# Changing a minibinder against an N-acetyltransferase domain-containing protein

The starting design is a 70-residue minibinder that rests two helices against its target, an N-acetyltransferase domain-containing protein.

Target sequence: MSQASPRAVRDGDVPALLALNNAHAAELSWQEPAQFDALLQQACWTRTAGNAQALLIALNQDAAYDNPNFAWLRARFKRFVYIDRVVVAPALQGQGVAGALYRELLTQARDWQQPRLVCEINLDPPNPASVTFHQRLGFEQVGQADLPGGKRVGYFACPL

Starting design: MREYSRDEIIEAKAEAMEEVRERLRAKGFSDEEADEIARPIVNSLLKEYYGPGRPELSPEEFKEAALAAV

Backbone model:
Amino acid sequence: MSQASPRAVRDGDVPALLALNNAHAAELSWQEPAQFDALLQQACWTRTAGNAQALLIALNQDAAYDNPNFAWLRARFKRFVYIDRVVVAPALQGQGVAGALYRELLTQARDWQQPRLVCEINLDPPNPASVTFHQRLGFEQVGQADLPGGKRVGYFACPL
Amino acid sequence: MREYSRDEIIEAKAEAMEEVRERLRAKGFSDEEADEIARPIVNSLLKEYYGPGRPELSPEEFKEAALAAV
Repeated sequence: MSQASPRAVRDGDVPALLALNNAHAAELSWQEPAQFDALLQQACWTRTAGNAQALLIALNQDAAYDNPNFAWLRARFKRFVYIDRVVVAPALQGQGVAGALYRELLTQARDWQQPRLVCEINLDPPNPASVTFHQRLGFEQVGQADLPGGKRVGYFACPL
Repeated sequence: MREYSRDEIIEAKAEAMEEVRERLRAKGFSDEEADEIARPIVNSLLKEYYGPGRPELSPEEFKEAALAAV
């Protein structure tokens, strides 16, 4: 089904996308409306699918983003596209929507002549589905860090 | 209230950032120095001219404002 084809985020989508983000706050961190708007303003690429039932936010090396995972990656790579979050509403899950969003981002990042995509993925607690998904797209682990609360994250990069 | 789309603003930021870096490199700054100088200038102007309730600049006016800062 192609009805969930990615498209640019519009101002009218923002309330629904904020609600989608906050319904998944354990994974994505809760956002206040002004905070979410600031994040979207710092993005280099934002896409939705299925009329605000999916979201991908990407930032590049020039973003003003106070996030320790972003800081870790920017300390080690001069140019990159950082996948800050991807979320797909339950009604759209299992339909290849995340894959479609990532493939469009890969195409766009190549057009920008970016050298890599980067992200973080939980290693503890483990997230093997996400690791497998990213590895199939060409991501490889390039580092890791221990975070507060006994968490461990892996940092992943996909050369372009 | 917004006069320009999110994608237009994103593109304006990207163009301003690159042009500011090019000007700084032409003045003899290293790539790393150009990044460190350009980022706060352009990001501060983004907040000033594209924040909620702010009078917006056109993409070209935004680029000119950023270049004028260096």

The binder's R2, in a loop, and R6, on helix 1, form salt bridges with target D11 and D37. Further along helix 1, I10 meets target C44 and K13 meets target Q42. Binder M17 and R21 join R39 and N43 of helix 2 around target D62, while binder L46 and Y50 reach target Q41.

Every structure and binding effect here is computed, not measured. Each mutant is built on the running best and compared with it.

## K13N

Would swapping the starting design for K13N improve our hit? No, the prediction is a large setback. Binder K13 hydrogen-bonds to target Q42, and with asparagine there the binder has no reliable placement. Asparagine can also make hydrogen bonds, but may be too short to span this gap.

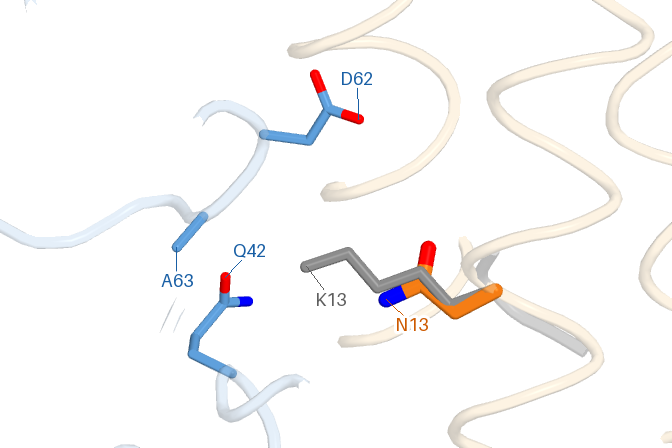
K13N laid onto the earlier pose near target Q42, D62 and A63, with the old side chain gray, the new one orange and target residues blue. Each close-up shows one of several predicted models, with close polar atoms joined by dashes; some don't hold up in repeat predictions, and the text doesn't count them.

## R39N

Does R39N represent an improvement in binding? No, it is a predicted regression. On helix 2, R39 packs against target D62, forms a salt bridge with it and hydrogen-bonds to the backbone of target Q61. Asparagine only grazes target D62 and R74. Losing arginine's reach and charge seems to outweigh both a new hydrogen bond from binder K13 to the D62 backbone and any relief from like charges.

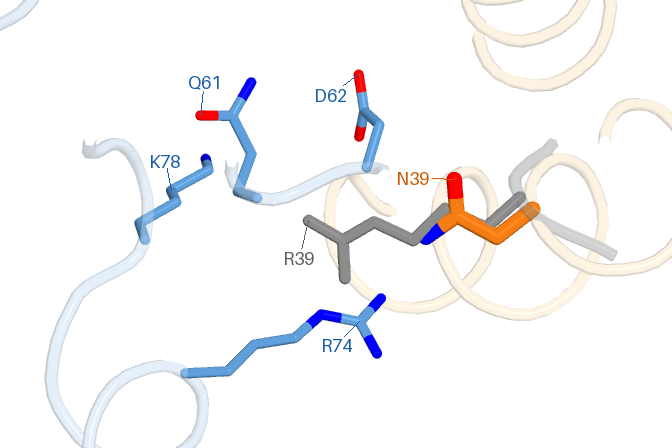
R39N with target Q61, D62, R74 and K78.

## R6Y

Is R6Y deleterious to binding? Yes, it is predicted to be strongly deleterious. Binder R6 pairs with target D11 and D37 and leans on target L40, whereas the mutant cannot be placed with confidence. Tyrosine offers packing surface but no positive charge, which this acidic patch probably needs.

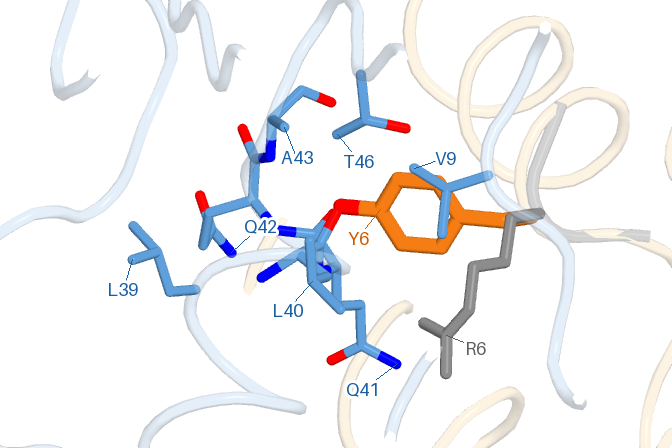
R6Y laid onto the earlier pose, with target residues including V9, L40 and Q41.

## K13P

How would K13P change engagement with the target? It sharply weakens modelled engagement. The hydrogen bond to target Q42 disappears, and the binder takes a different pose with its proline against target P33. Proline cannot donate that bond and may also distort helix 1.

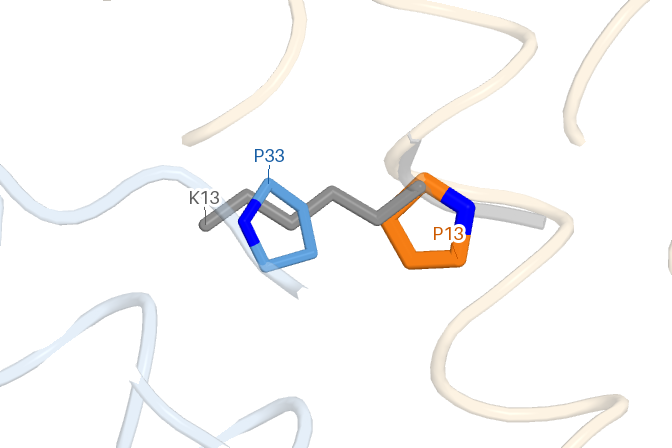
K13P near target P33, with the old binder laid onto the new pose.

## M17I

Would M17I hurt how this binder sticks? Yes, it's predicted to hurt badly. On helix 1, M17 lies against target D62, while the mutant finds no convincing fit. Both side chains are hydrophobic, so shape is the likely issue: slender, flexible methionine may reach where branched isoleucine cannot.

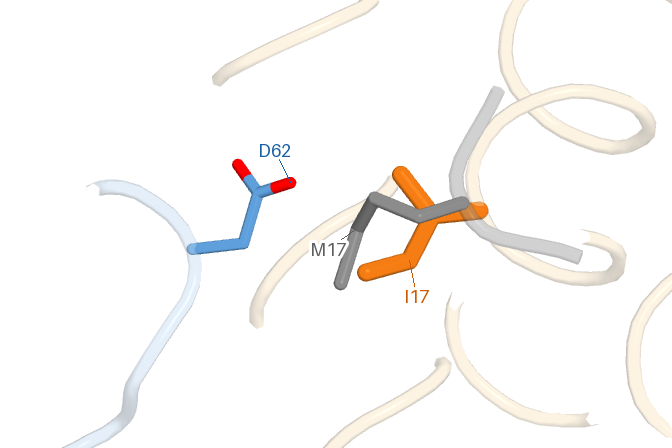
M17I beside target D62.

## R6P

Would trading the running best for R6P improve our hit? No, a large setback is predicted. Arginine's salt bridges with target D11 and D37 are impossible for proline, and no dependable pose emerges. As with tyrosine, the missing charge is a plausible cause, perhaps compounded by proline's rigid backbone.

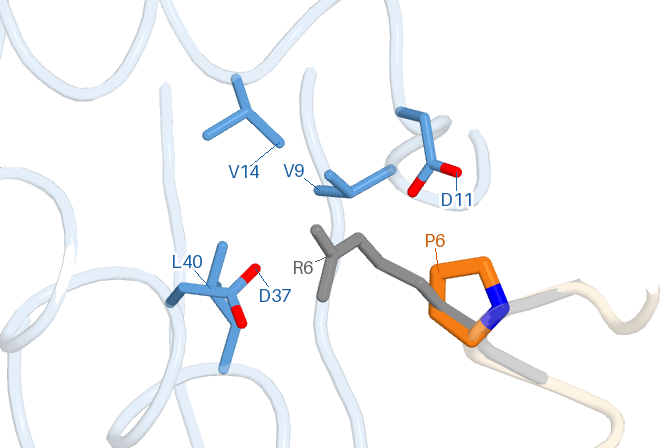
R6P laid onto the earlier pose, with target residues including D11, D37 and L40.

## L46I

Does L46I improve binding? No, predicted binding is neither better nor worse, so leucine stays. Both side chains rest against target Q41 from helix 2, suggesting that this contact is tolerant of where the chain branches.

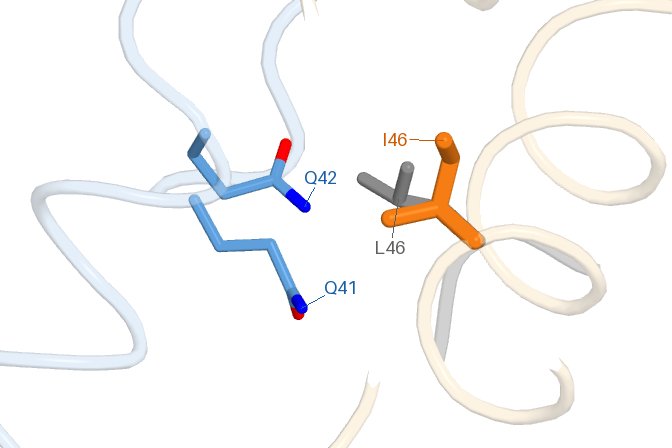
L46I with target Q41 and Q42.

## N43L

Is N43L deleterious? Yes, the predicted harm is large. On helix 2, N43 hydrogen-bonds to the backbone of target D62 and nestles against target A64. With leucine, the binder's placement becomes uncertain. Leucine is similar in size but lacks the amide, which points to that hydrogen bond as important.

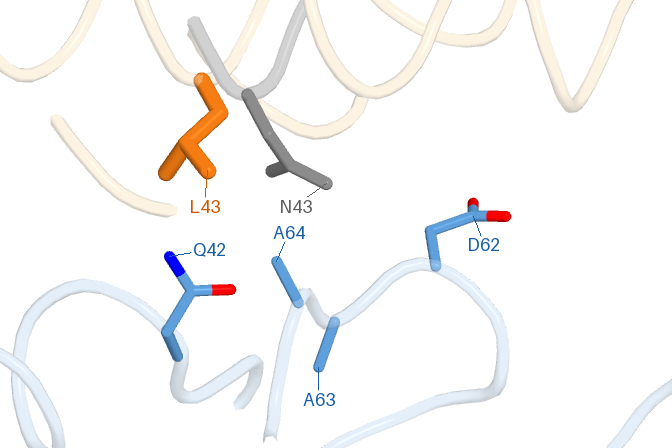
N43L with target Q42, D62, A63 and A64.

## D7Y

How would D7Y change engagement? It is expected to weaken it. On helix 1, D7 only brushes target A8 and R47, and tyrosine makes no lasting contact. Lost attraction to the positive R47 is possible, but such faint contacts do not settle the reason.

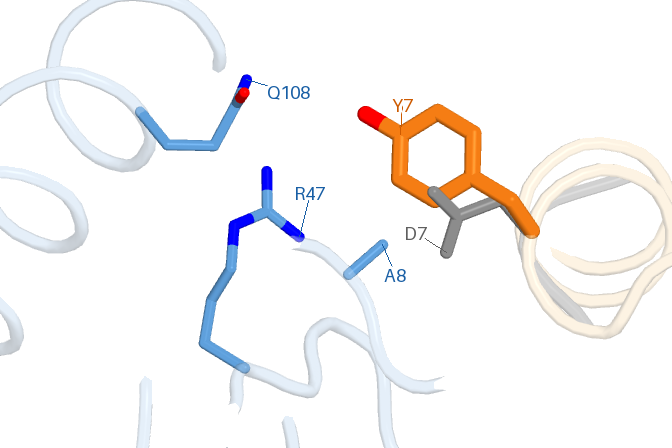
D7Y with target A8, R47 and Q108.

## N43F

Would N43F hurt the binder's hold? Yes, it's predicted to hurt a great deal. Phenylalanine presses against target Q42 and A64 but, like leucine, cannot make asparagine's hydrogen bond to the target D62 backbone. Binder R39 also loses its salt bridge with D62 and its bond to target Q61, while binder K13 shifts to the backbone of target Q41, Q42 and A43. Extra packing appears a poor trade for this polar network.

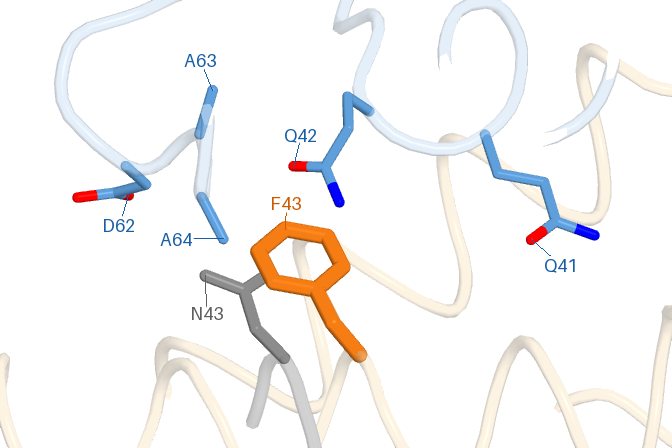
N43F with target residues including Q42, D62 and A64.

## R6M

Would switching to R6M improve our hit? No, it is a large predicted setback. Methionine keeps much of arginine's length and flexibility but cannot form its salt bridges with target D11 and D37, and the mutant has no trustworthy pose. Three very different uncharged replacements now suggest that charge matters here.

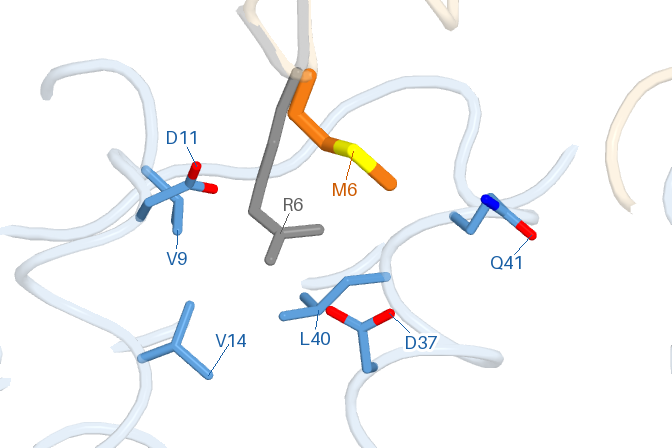
R6M laid onto the earlier pose, with target residues including D11, D37 and L40.

## R39K

Does R39K represent an improvement? No, computed binding regresses sharply. Lysine keeps the positive charge, yet the mutant settles into no clear position. Taken with R39N, this suggests a need for arginine's long reach and forked guanidinium group, able to engage target D62 and the target Q61 backbone together.

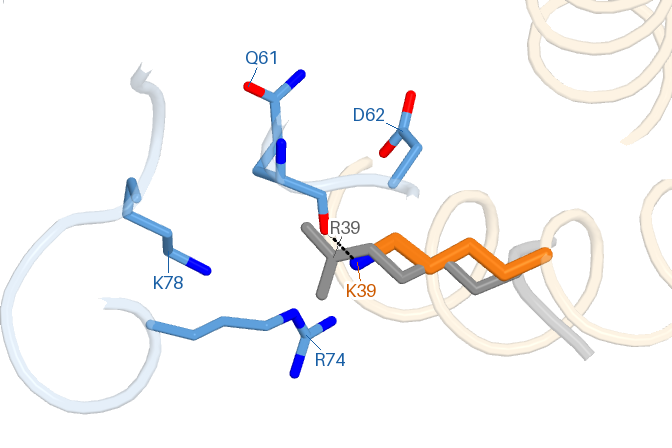
R39K with target Q61, D62, R74 and K78.

## A14M

Is A14M deleterious to binding? No, it is predicted to be advantageous, and it becomes the running best. On helix 1, A14 has no consistent target contact, whereas methionine reaches target C44 and W112. Its flexible, nonpolar side chain plausibly fills unused space beside them. Meanwhile, binder R6 loses its packing with target L40, and binder K13 trades the target Q42 side chain for the backbone of target Q41, Q42 and A43.

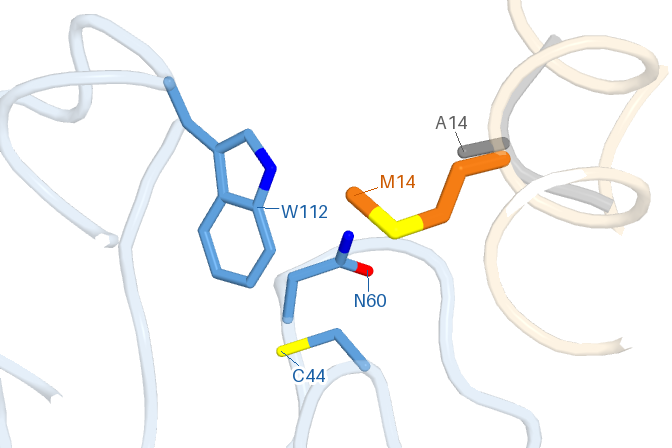
A14M with target C44, N60 and W112.

## S44T

How would adding S44T to the A14M design change engagement? It leaves predicted engagement about the same, and is not kept. Neither serine nor threonine holds a contact with the target from this spot on helix 2, so the extra methyl group probably has little to act on.

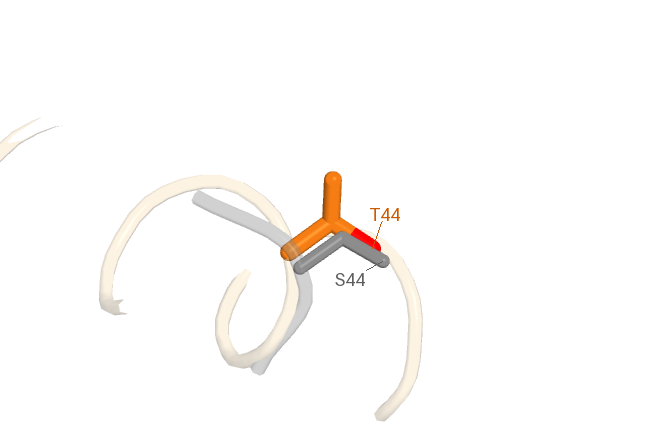
S44T, with no target residue close enough to draw.

## I10A

Would I10A hurt how the A14M design sticks? No, it's actually predicted to help, and the running best now carries both changes. Alanine still touches target C44 from helix 1, as isoleucine does. Binder R6 regains target L40, and binder K13 exchanges its bonds to the target backbone at Q41, Q42 and A43 for the Q42 side chain and the target D62 backbone. The smaller residue may let the helix settle more comfortably, though it is tested only alongside A14M.

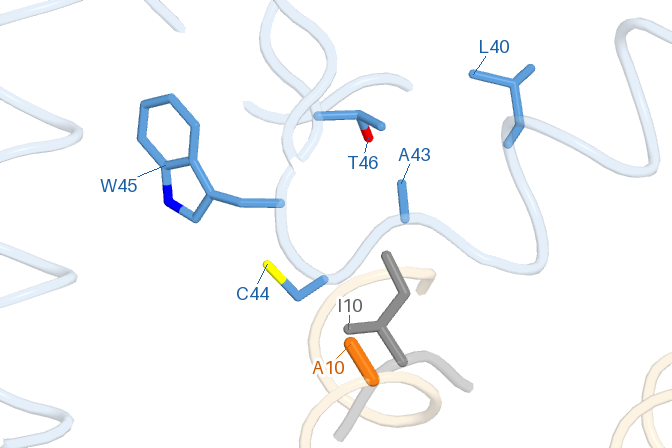
I10A with target residues including L40, A43 and C44.

## K13Y

Would adding K13Y to the running best improve our hit? No, the predicted setback is large. Lysine's hydrogen bonds to target Q42 and the D62 backbone vanish, and the binder moves to a different pose with tyrosine against target P33. Like asparagine and proline, tyrosine seems unable to stand in for a long, flexible, positively charged donor.

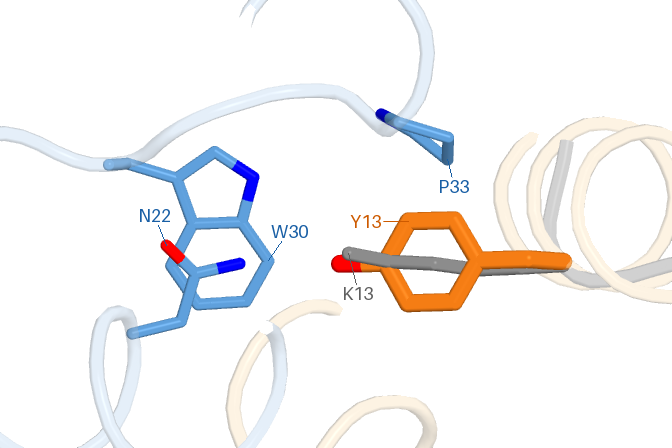
K13Y near target N22, W30 and P33, with the old binder laid onto the new pose.

## I10A+A14M and what the target wants

The best design overall is I10A+A14M, predicted to bind far better than the start.

Final design: MREYSRDEIAEAKMEAMEEVRERLRAKGFSDEEADEIARPIVNSLLKEYYGPGRPELSPEEFKEAALAAV

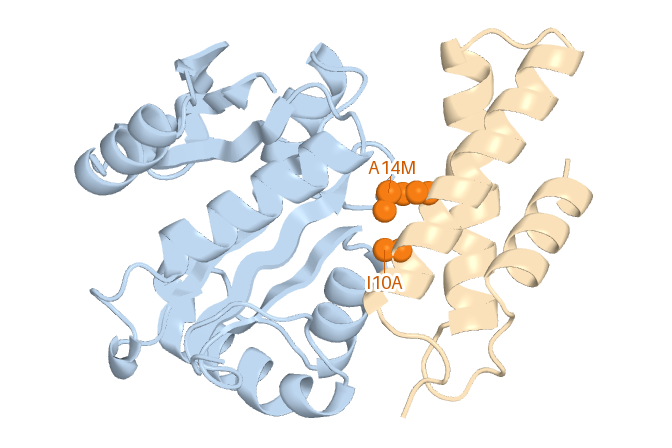
The final complex, with the target pale blue, the binder pale orange and the I10A+A14M side chains as orange spheres.

The predictions favor a binder anchored by specific polar side chains. On helix 1, R6 supplies positive charge for target D11, and K13 links target Q42 to the target D62 backbone. On helix 2, the guanidinium of R39 and the amide of N43 hold the target loop containing Q61 and D62. Binder D7 also looks worth keeping, and in the final model it forms a salt bridge with target R47.

Around these anchors, the predictions favor a small side chain at binder position 10 against target C44, paired with methionine at 14 to reach target W112. Methionine is also preferred to isoleucine at binder position 17. Conservative changes at binder positions 44 and 46 make little difference.

The changes to avoid, by these predictions, are removing the charge at binder positions 6 or 13, putting a hydrophobic residue at 43, and assuming that a close chemical relative will do at 17 or 39.